# Shaping a nanobody against a putative sigma-D factor

The starting design was a 123-residue nanobody directed at a putative RNA polymerase sigma-D factor from Intrasporangiaceae. Everything said here about structure and binding comes from computation rather than measurement.

Target sequence: MKQAEGDEGLPELVAAVQEGDGQALETLIRHFRPRIFRFCLARLGDQQLAEDVTQETCVALVSALPTYEDRGHRLSSFVFGIAANKVAMERRSAARRPSTTGDDVLVERASTNPGPEDTVVLADQVRALAEPLAALSDRDREVLLLRVVAQLSADEVGQALGMSSGAVRVAQHRALKSVRARLEGGGRR

Starting nanobody sequence: QVQLQESGGGLVQPGGSLRLSCAASGDTSGINSMGWYRQAPGHQRELVAVKSKGGLTLYTESVKGRFTISRDNARKMVYLQMNSLKPEDTAVYYCNANEFSFSSGRVDFTDYWGQGTQVTVSS

Predicted starting complex, target first:
């Protein structure tokens, strides 16, 4: 697990940002944006929508940082709590749309819209797991994606979702077992 | 409730300048940030610039160095100074204000939008 290693300088960056350091803000945004994007893409399945929600999460972060207080919550938990909320709002909005005569599934086919090469590779990887991920409960899927894609620690996921870290680890284990079983069954034919 | 009214749009030649203004009225005490978005025909609305209550700014990459967002808290105004305008900047520009609340493991955001002002950059 590599979730905590990328966050070592964040408390100092946050302090600098709150003192008005625009360069520190740029550094903080650069640290989080790709992680937010990976999470949003995995949840939404659409590259453009993931970009839009990622940008909105960054705006929300800029809006909230001046009054951010560390109340035992790590900054990563705060950031991904925002992202999870905005993804959930977007998914609820999509679910309220009238269905066509066939099933209306939010899983998008591969996008041909060119983007950074790293973004295209990640999107293909996420699409390959779309069916196994869709079979998970909403809670297990969110835990798995925060742990694996957003690379949060179990404690950080717990803070973001209002769960104990023990419950996070149980949900992750259950989710991984389910995904593995579906990939092995599908991979045989 | 917050109401936003934009002004300052218009037609300008490439390389020219415009200054957009947005007046906020109503109950503005809860606003955490104000900013500008734009929407060109056939495109989704995109962020241009945002400025938080604490003075932090974020710009989309294509406008850095050319656009400057500023606030006048006493007048409840936000401004966008747009210099070195390009045809690609042609869009409807929307003022935005954002409130957020944090409660029991959830962060809730409310966005307020103006009606938009047209900016057209062409010869």
């Amino acid at each position: 697990m590599k979730q905590a290693e990328g966050d070592e300088g964040l408390p100092e960056l946050v302090a600098a940002v709150q003192e008005g350091d625009g360069q520190a803000l740029e550094t903080l945004i650069r640290h989080f944006r790709p992680r937010i994007f990976r999470f949003c893409l995995a949840r939404l399945g659409d590259q453009q929508l993931a970009e839009d929600v990622t940008q909105e999460t960054c705006v929300a972060l800029v809006s909230a940082l001046p009054t951010y207080e560390d109340r035992g919550h790590r900054l990563s938990s705060f950031v991904f709590g925002i992202a999870a909320n905005k993804v959930a709002m977007e998914r609820r909005s999509a679910a309220r749309r009238p269905s066509t005569t066939g099933d209306d599934v939010l899983v998008e086919r591969a996008s041909t819209n060119p983007g950074p090469e790293d973004t295209v590779v990640l999107a293909d990887q996420v699409r390959a797991l779309a069916e196994p991920l869709a079979a998970l409960s909403d809670r297990d899927r969110e835990v798995l994606l925060l742990r694996v894609v957003a690379q949060l620690s179990a404690d950080e996921v717990g803070q973001a979702l209002g769960m104990s870290s023990g419950a996070v680890r149980v949900a992750q284990h259950r989710a991984l077992k389910s995904v593995r079983a579906r990939l092995e069954g599908g991979g045989r034919r | 409730q917050v109401q936003l009214q934009e002004s300052g749009g218009g037609l300008v030649q490439p390389g020219g300048s415009l200054r957009l203004s947005c007046a906020a009225s109503g109950d503005t005490s809860g606003i955490n940030s104000m900013g500008w978005y734009r929407q060109a025909p056939g495109h989704q609305r995109e962020l241009v610039a945002v400025k938080s209550k604490g003075g932090l700014t974020l710009y989309t990459e294509s406008v850095k160095g050319r656009f400057t967002i500023s606030r006048d808290n006493a007048r409840k105004m936000v401004y966008l100074q747009m210099n070195s305008l390009k045809p690609e900047d042609t869009a409807v520009y929307y003022c935005n204000a954002n409130e957020f609340s944090f409660s029991s493991g959830r962060v809730d955001f409310t966005d307020y939008w103006g009606q938009g002002t047209q900016v057209t950059v062409s010869s």

Numbering is sequential along each chain, not by an antibody scheme. The nanobody sat mainly against the target helix bearing Val59, Val62 and Ser63. From its CDR2 loop, Leu58 met target Cys58 and Val62, while Leu56 reached target Val17, Leu25 and Pro66. Binder Ser33 in CDR1 and Asn98 in CDR3 hydrogen-bonded to target Ser63, and CDR3's Phe100 and Phe109 rested against the same helix. In the framework, Tyr37 hydrogen-bonded to target Glu56, and Lys64 formed a salt bridge with target Glu26.

Every swap below was made in the binder, on the best design so far.

## Trial 1: Position 56

Swapping leucine 56 to phenylalanine left predicted affinity far below that of the starting design. The leucine had nestled among target Val17, Leu25 and Pro66, but the variant could not be placed reliably. Both side chains are hydrophobic, so the rigid ring's shape may have been the problem.

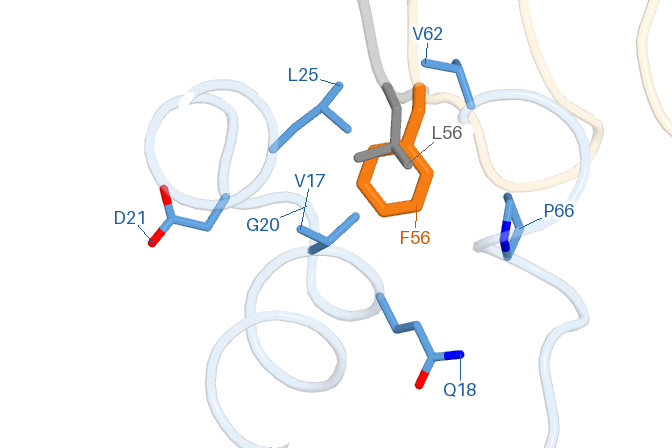
Leucine 56 to phenylalanine near target Val17, Leu25 and Pro66, with the old side chain gray, the new one orange and target residues blue. Throughout, dashed lines are the polar contacts of just the one model drawn; some don't hold up in repeat predictions, and the text doesn't count them.

## Trial 2: Position 58

Changing leucine 58 to tyrosine loosened the predicted grip. Leu58 had lain against target Cys58 and Val62, and the variant's position was uncertain. A broad ring with a polar hydroxyl plausibly suited this nonpolar helix face less well.

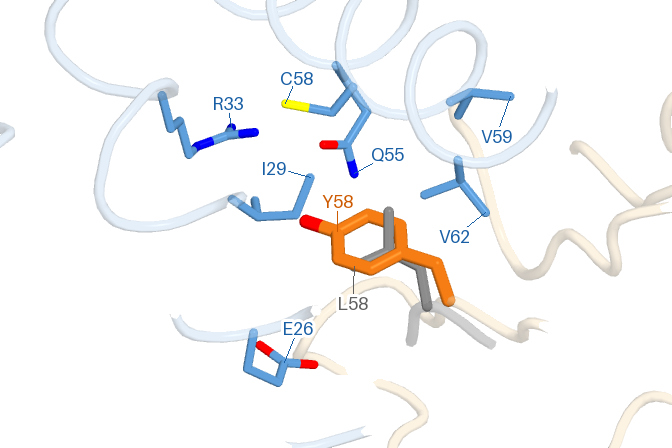
Leucine 58 to tyrosine near target Ile29, Cys58 and Val62.

## Trial 3: Positions 57 and 58

Together, threonine 57 to valine and leucine 58 to lysine were predicted to reduce affinity sharply. Thr57 had only grazed target Leu25, whereas Leu58 covered target Cys58 and Val62. No dependable complex emerged. Burying lysine's charge could be costly, though the two swaps were not separated.

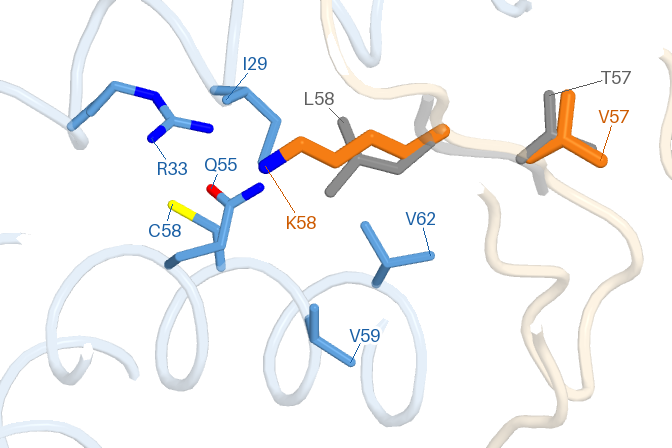
Threonine 57 to valine and leucine 58 to lysine, overlaid on the earlier pose near target Cys58 and Val62.

## Trial 4: Positions 56 and 98

For leucine 56 to alanine with asparagine 98 to glutamate, the prediction was much weaker binding. The variant had no trustworthy placement. Alanine removed most of the side chain that met target Val17, Leu25 and Pro66, while glutamate put a charge where Asn98 had hydrogen-bonded to target Ser63. Either could have hurt.

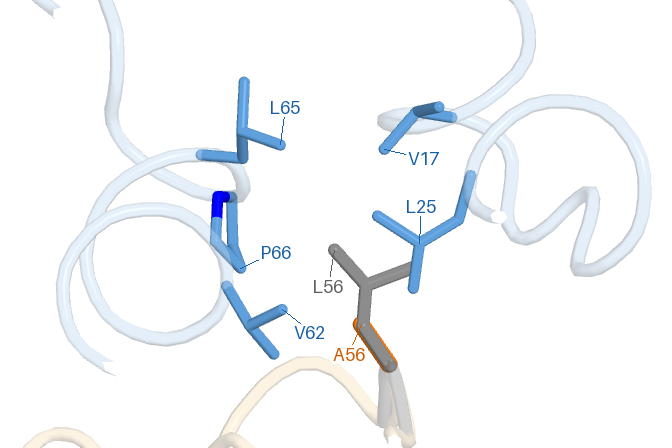
Leucine 56 to alanine, overlaid on the earlier pose near target Val17, Leu25 and Pro66.

## Trial 5: Position 105

With glycine 105 to aspartate, computed affinity fell far short of the best design so far. This CDR3 glycine had merely brushed target Ala160, so lost contact hardly explains why the variant found no convincing pose. Glycine permits backbone angles that other residues resist, and the loop may have needed them.

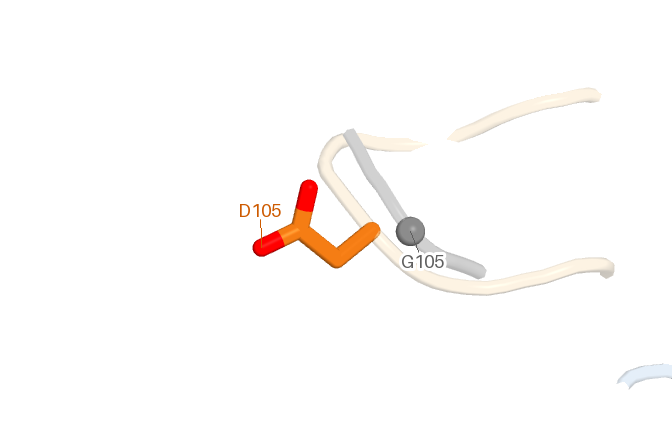
Glycine 105 to aspartate, overlaid on the earlier pose, with no target residue close enough to draw.

## Trial 6: Position 98

Swapping asparagine 98 to methionine tightened the predicted grip. The hydrogen bond to target Ser63 gave way to contact with target Ala60. An exposed hydrogen bond often gains little over bonding to water, so covering nonpolar surface with a flexible side chain may have been worth more. Met98 was carried forward.

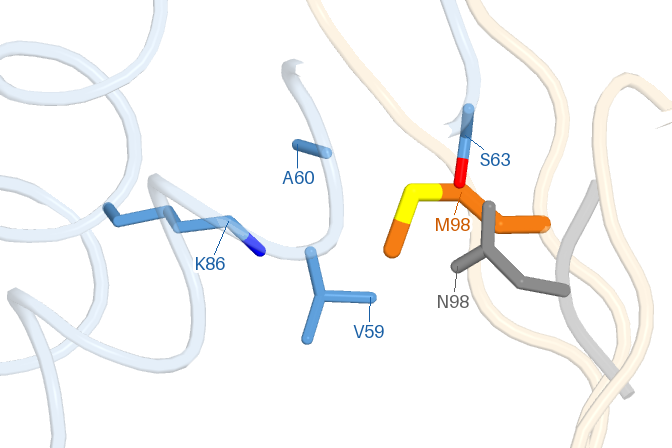
Asparagine 98 to methionine near target Val59, Ala60 and Ser63.

## Trial 7: Positions 56 and 58

The combination of leucine 56 to methionine and leucine 58 to isoleucine greatly reduced modelled affinity. In the Met98 design, Leu56 had touched target Val17 and Pro66, and Leu58 target Val59 and Val62. The variant could not be positioned with confidence. Both swaps preserved hydrophobicity, which suggests that shape mattered at one or both sites.

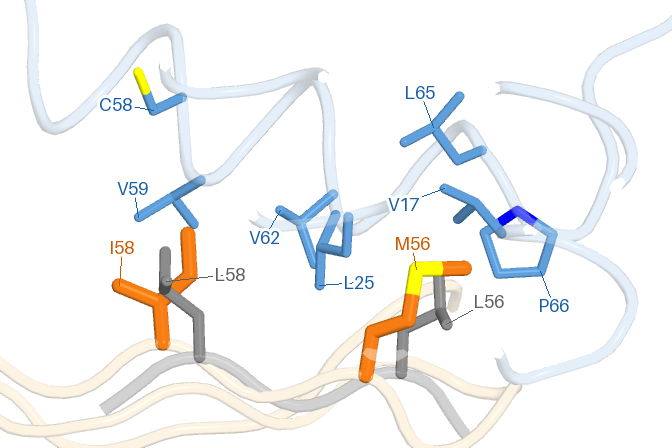
Leucine 56 to methionine and leucine 58 to isoleucine near target Val17, Val59, Val62 and Pro66.

## Trial 8: Position 105

For glycine 105 to isoleucine, the computed verdict was lower affinity. Glycine had skimmed target Gln159 and Gly162, and isoleucine extended that faint contact to Ala160 and Leu161. It gained no firm hold, and its branched side chain may have constrained the loop.

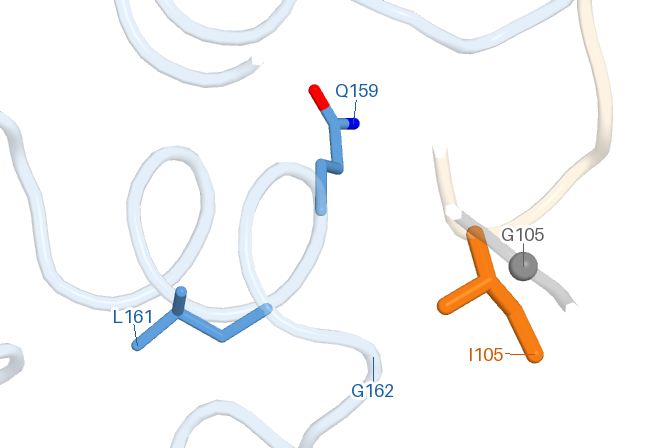
Glycine 105 to isoleucine near target Gln159, Leu161 and Gly162.

## Trial 9: Positions 52 and 108

Predicted affinity after serine 52 to tyrosine and aspartate 108 to glutamate trailed the best design so far by a wide margin. Ser52 had sat against target Ser63 and Pro66, while Asp108 had no consistent partner. The variant's pose was unresolved. Crowding by tyrosine seems the likelier cause, but neither swap was tested alone.

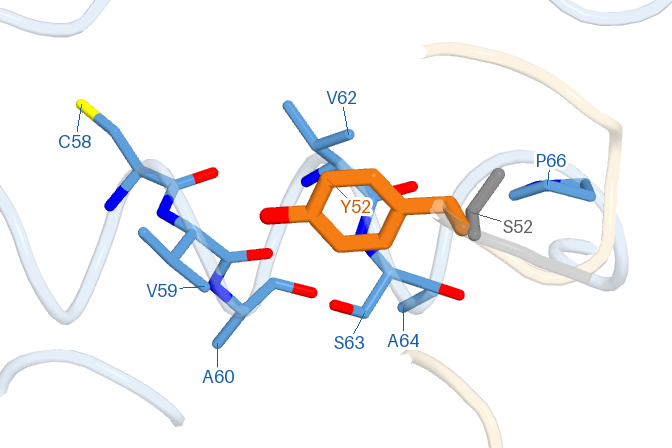
Serine 52 to tyrosine, overlaid on the earlier pose near target Val62, Ser63 and Pro66.

## Trial 10: Position 105

Changing glycine 105 to tyrosine weakened the modelled hold. Yet the ring made firmer contact with target Gln159 and Gly162 than glycine had. Binder Ser52 also gained contact with target Val62, and binder Lys64 a salt bridge to target Glu26. These gains do not explain the result, which again hinted that the loop favored glycine.

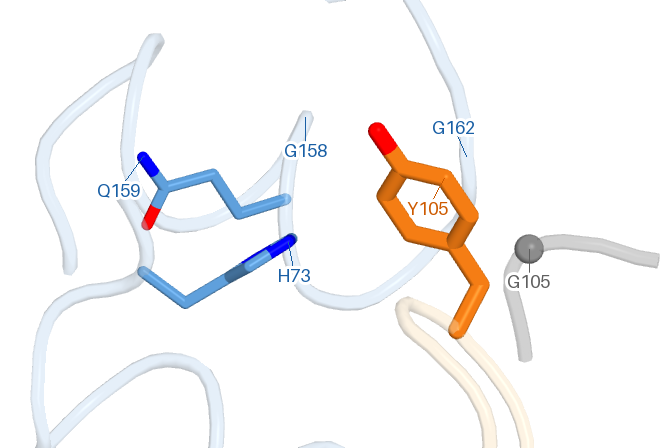
Glycine 105 to tyrosine near target Gln159 and Gly162.

## Trial 11: Position 56

On its own, leucine 56 to alanine was predicted to cut affinity severely. A methyl group probably could not replace leucine against target Val17 and Pro66, and no reliable arrangement was found. This swap might therefore have sufficed for the loss in trial 4, leaving the effect of Glu98 unknown.

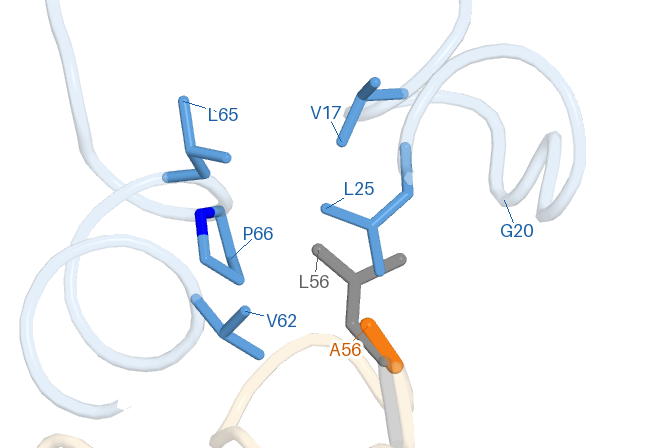
Leucine 56 to alanine, overlaid on the earlier pose near target Val17, Leu25 and Pro66.

## Trial 12: Positions 105 and 109

For glycine 105 to leucine with phenylalanine 109 to aspartate, the prediction was a large loss of affinity. Gly105 had lightly touched target Gln159 and Gly162, and Phe109 had leaned on target Asn85, Lys86 and Met89. The variant lacked a credible pose. Trading a ring for a small charged group may have compounded the loss of glycine.

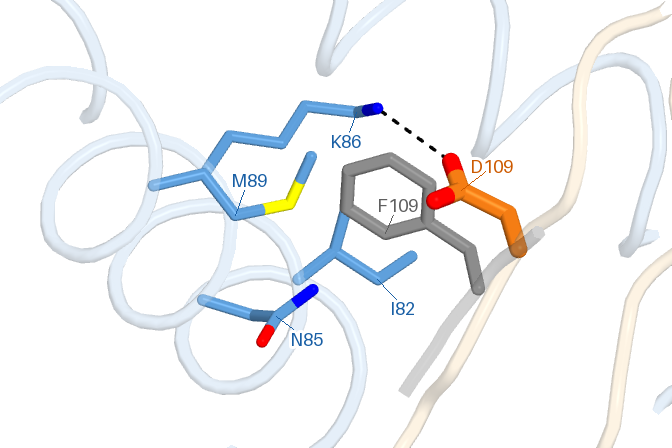
Phenylalanine 109 to aspartate near target Ile82, Asn85, Lys86 and Met89.

## Trial 13: Position 50

Swapping valine 50 to leucine put computed affinity far below that of the best design so far. This CDR2 valine had rested on target Val59, and with leucine the placement became doubtful. One extra carbon and a shifted branch point may have been too much for a close fit.

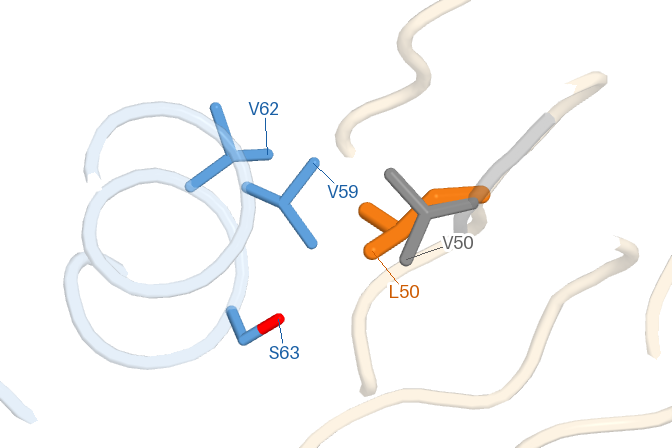
Valine 50 to leucine near target Val59, Val62 and Ser63.

## Trial 14: Positions 52 and 58

Serine 52 to asparagine and leucine 58 to methionine together strengthened the predicted grip. Ser52 had touched target Ser63 and Pro66, whereas Asn52 lay against Val62 and Pro66 and hydrogen-bonded to the Val62 backbone. Met58 kept leucine's contacts with target Val59 and Val62 and added Cys58.

Elsewhere, binder Asn32 gained a hydrogen bond to target Thr67, and binder Lys53 met target Pro66. Binder Leu56 exchanged target Pro66 for Gly20, and binder Phe109 left target Asn85 and Lys86. A longer polar side chain beside a pliable hydrophobic one may have seated CDR2 better, though the credit belongs to the pair. Both were kept alongside Met98.

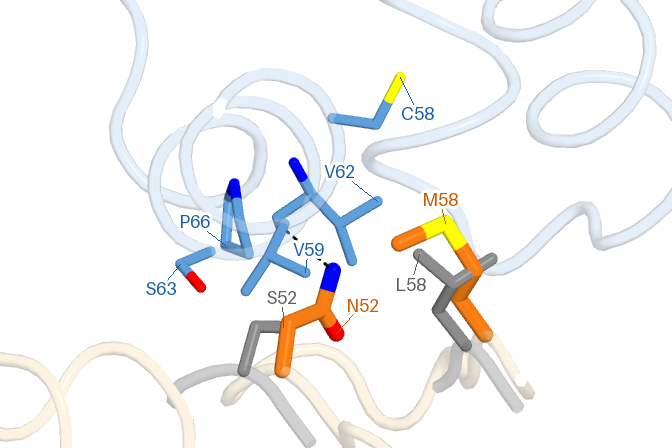
Serine 52 to asparagine and leucine 58 to methionine near target Cys58, Val59, Val62 and Pro66.

## Trial 15: Position 53

Lysine 53 to tyrosine proved strongly affinity-reducing in the prediction. The CDR2 lysine had run along target Pro66 and Thr67, but the variant had no well-defined pose. A flexible chain may have followed this target loop in a way that a stiff ring could not.

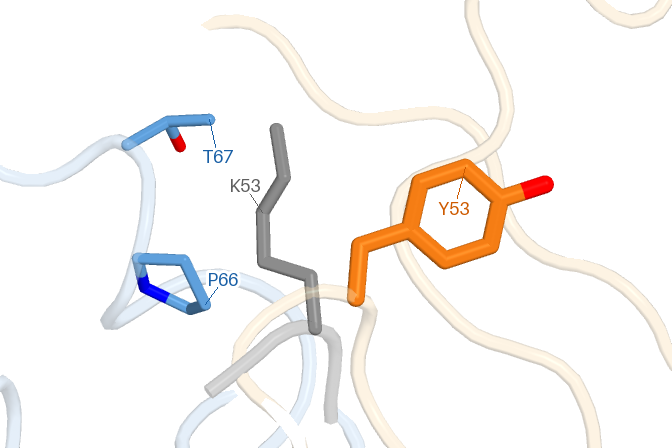
Lysine 53 to tyrosine near target Pro66 and Thr67.

## Trial 16: Positions 32 and 56

For asparagine 32 to serine with leucine 56 to tyrosine, the computed outcome was far weaker binding. Asn32 had touched target Ser63 and hydrogen-bonded to Thr67, while Leu56 fitted against target Val17, Gly20, Asp21, Gly22 and Leu25. How the variant sat was unclear. Tyrosine echoed the ring tried in trial 1, but serine's shorter reach could also have contributed.

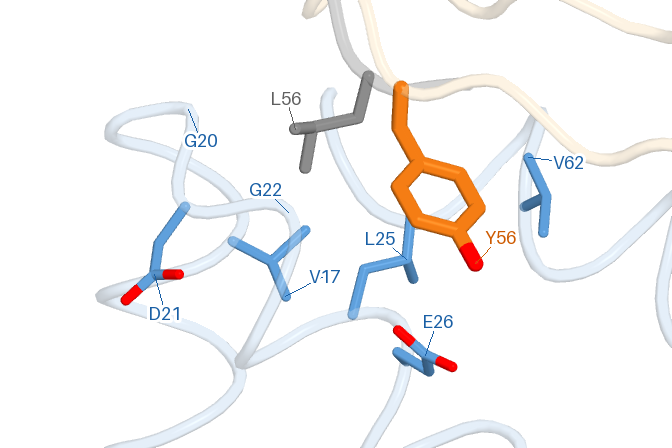
Leucine 56 to tyrosine near target Val17, Gly20, Asp21, Gly22 and Leu25.

## Trial 17: Position 102

With phenylalanine 102 to glutamine, predicted affinity exceeded that of the best design so far. The CDR3 ring had lacked a lasting partner, whereas glutamine hydrogen-bonded to the backbone of target Glu69. Binder Asn32 also gained a hydrogen bond to the target Ser63 backbone, and binder Met58 reached target Ile29. An amide probably suited the exposed loop backbone better than a hydrophobic ring. Gln102 was retained.

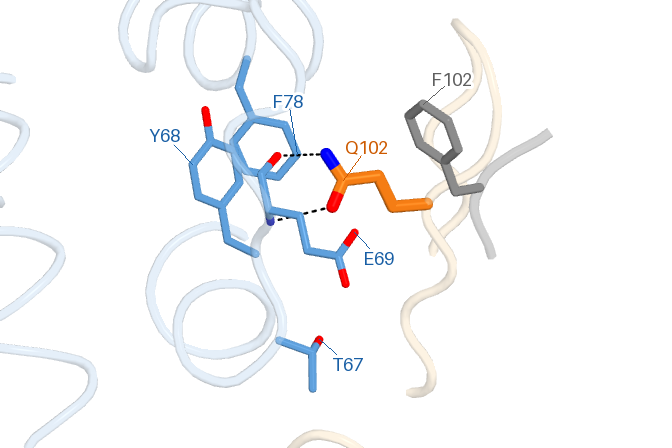
Phenylalanine 102 to glutamine near target Thr67, Tyr68 and Glu69.

## Trial 18: Positions 33 and 54

Changing serine 33 to arginine and glycine 54 to asparagine greatly loosened the modelled grip. Ser33 had hydrogen-bonded to target Ser63 at close range, and Gly54 had just grazed target Pro66. No secure placement emerged. Arginine may have crowded the helix, or asparagine may have disturbed the CDR2 turn.

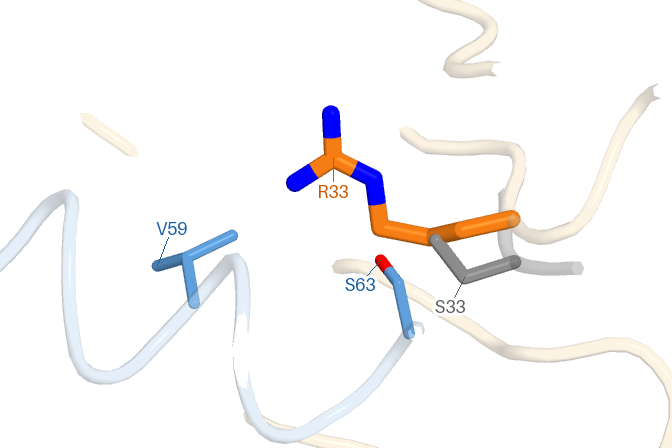
Serine 33 to arginine near target Val59 and Ser63.

## The final design

The best design overall came from trial 17 and carried Asn52, Met58, Met98 and Gln102. It was predicted to bind far better than the start, with moderate confidence in its interface.

Final nanobody sequence: QVQLQESGGGLVQPGGSLRLSCAASGDTSGINSMGWYRQAPGHQRELVAVKNKGGLTMYTESVKGRFTISRDNARKMVYLQMNSLKPEDTAVYYCNAMEFSQSSGRVDFTDYWGQGTQVTVSS

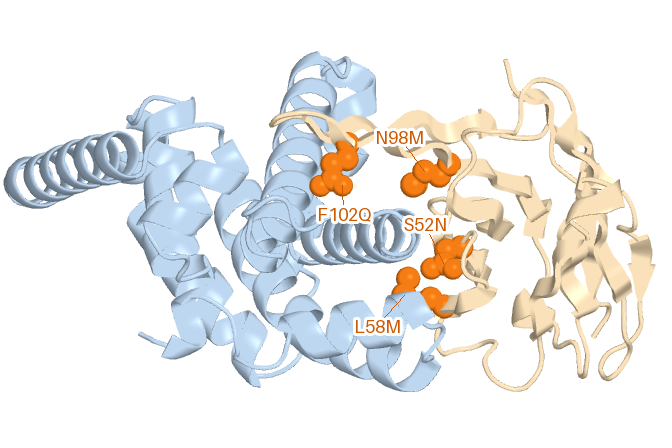
The final complex, with the target pale blue, the binder pale orange and side chains that differ from the start as orange spheres.

## What this target wants from a binder

The predictions favored closely fitted nonpolar side chains against the target's helices. Binder Leu56 occupied the patch around target Val17 and Leu25, Met58 spanned target Ile29, Cys58, Val59 and Val62, and Leu47 met target Gln55 and Val59. From CDR3, Phe100, Val107 and Phe109 together covered target Ala60, Ala64, Phe78 and Ile82. Methionine was preferred to asparagine at binder position 98, where it finally rested against target Ser63.

Toward the end of that helix and along the following loop, the predictions favored neutral hydrogen-bonding groups. Binder Ser33 engaged target Ser63, Asn32 engaged Ser63 and Thr67, and Asn52 and Gln102 reached the backbones of target Val62 and Glu69, respectively. The evidence for Asn52 and Met58 applied only to the pair.

The predictions argued against shrinking binder Leu56, enlarging Val50, putting aromatic rings at binder positions 53, 56 or 58, and replacing Gly105. New charges at binder positions 33, 58, 98 and 109 also accompanied predicted losses, but always alongside another swap, so that warning is less certain.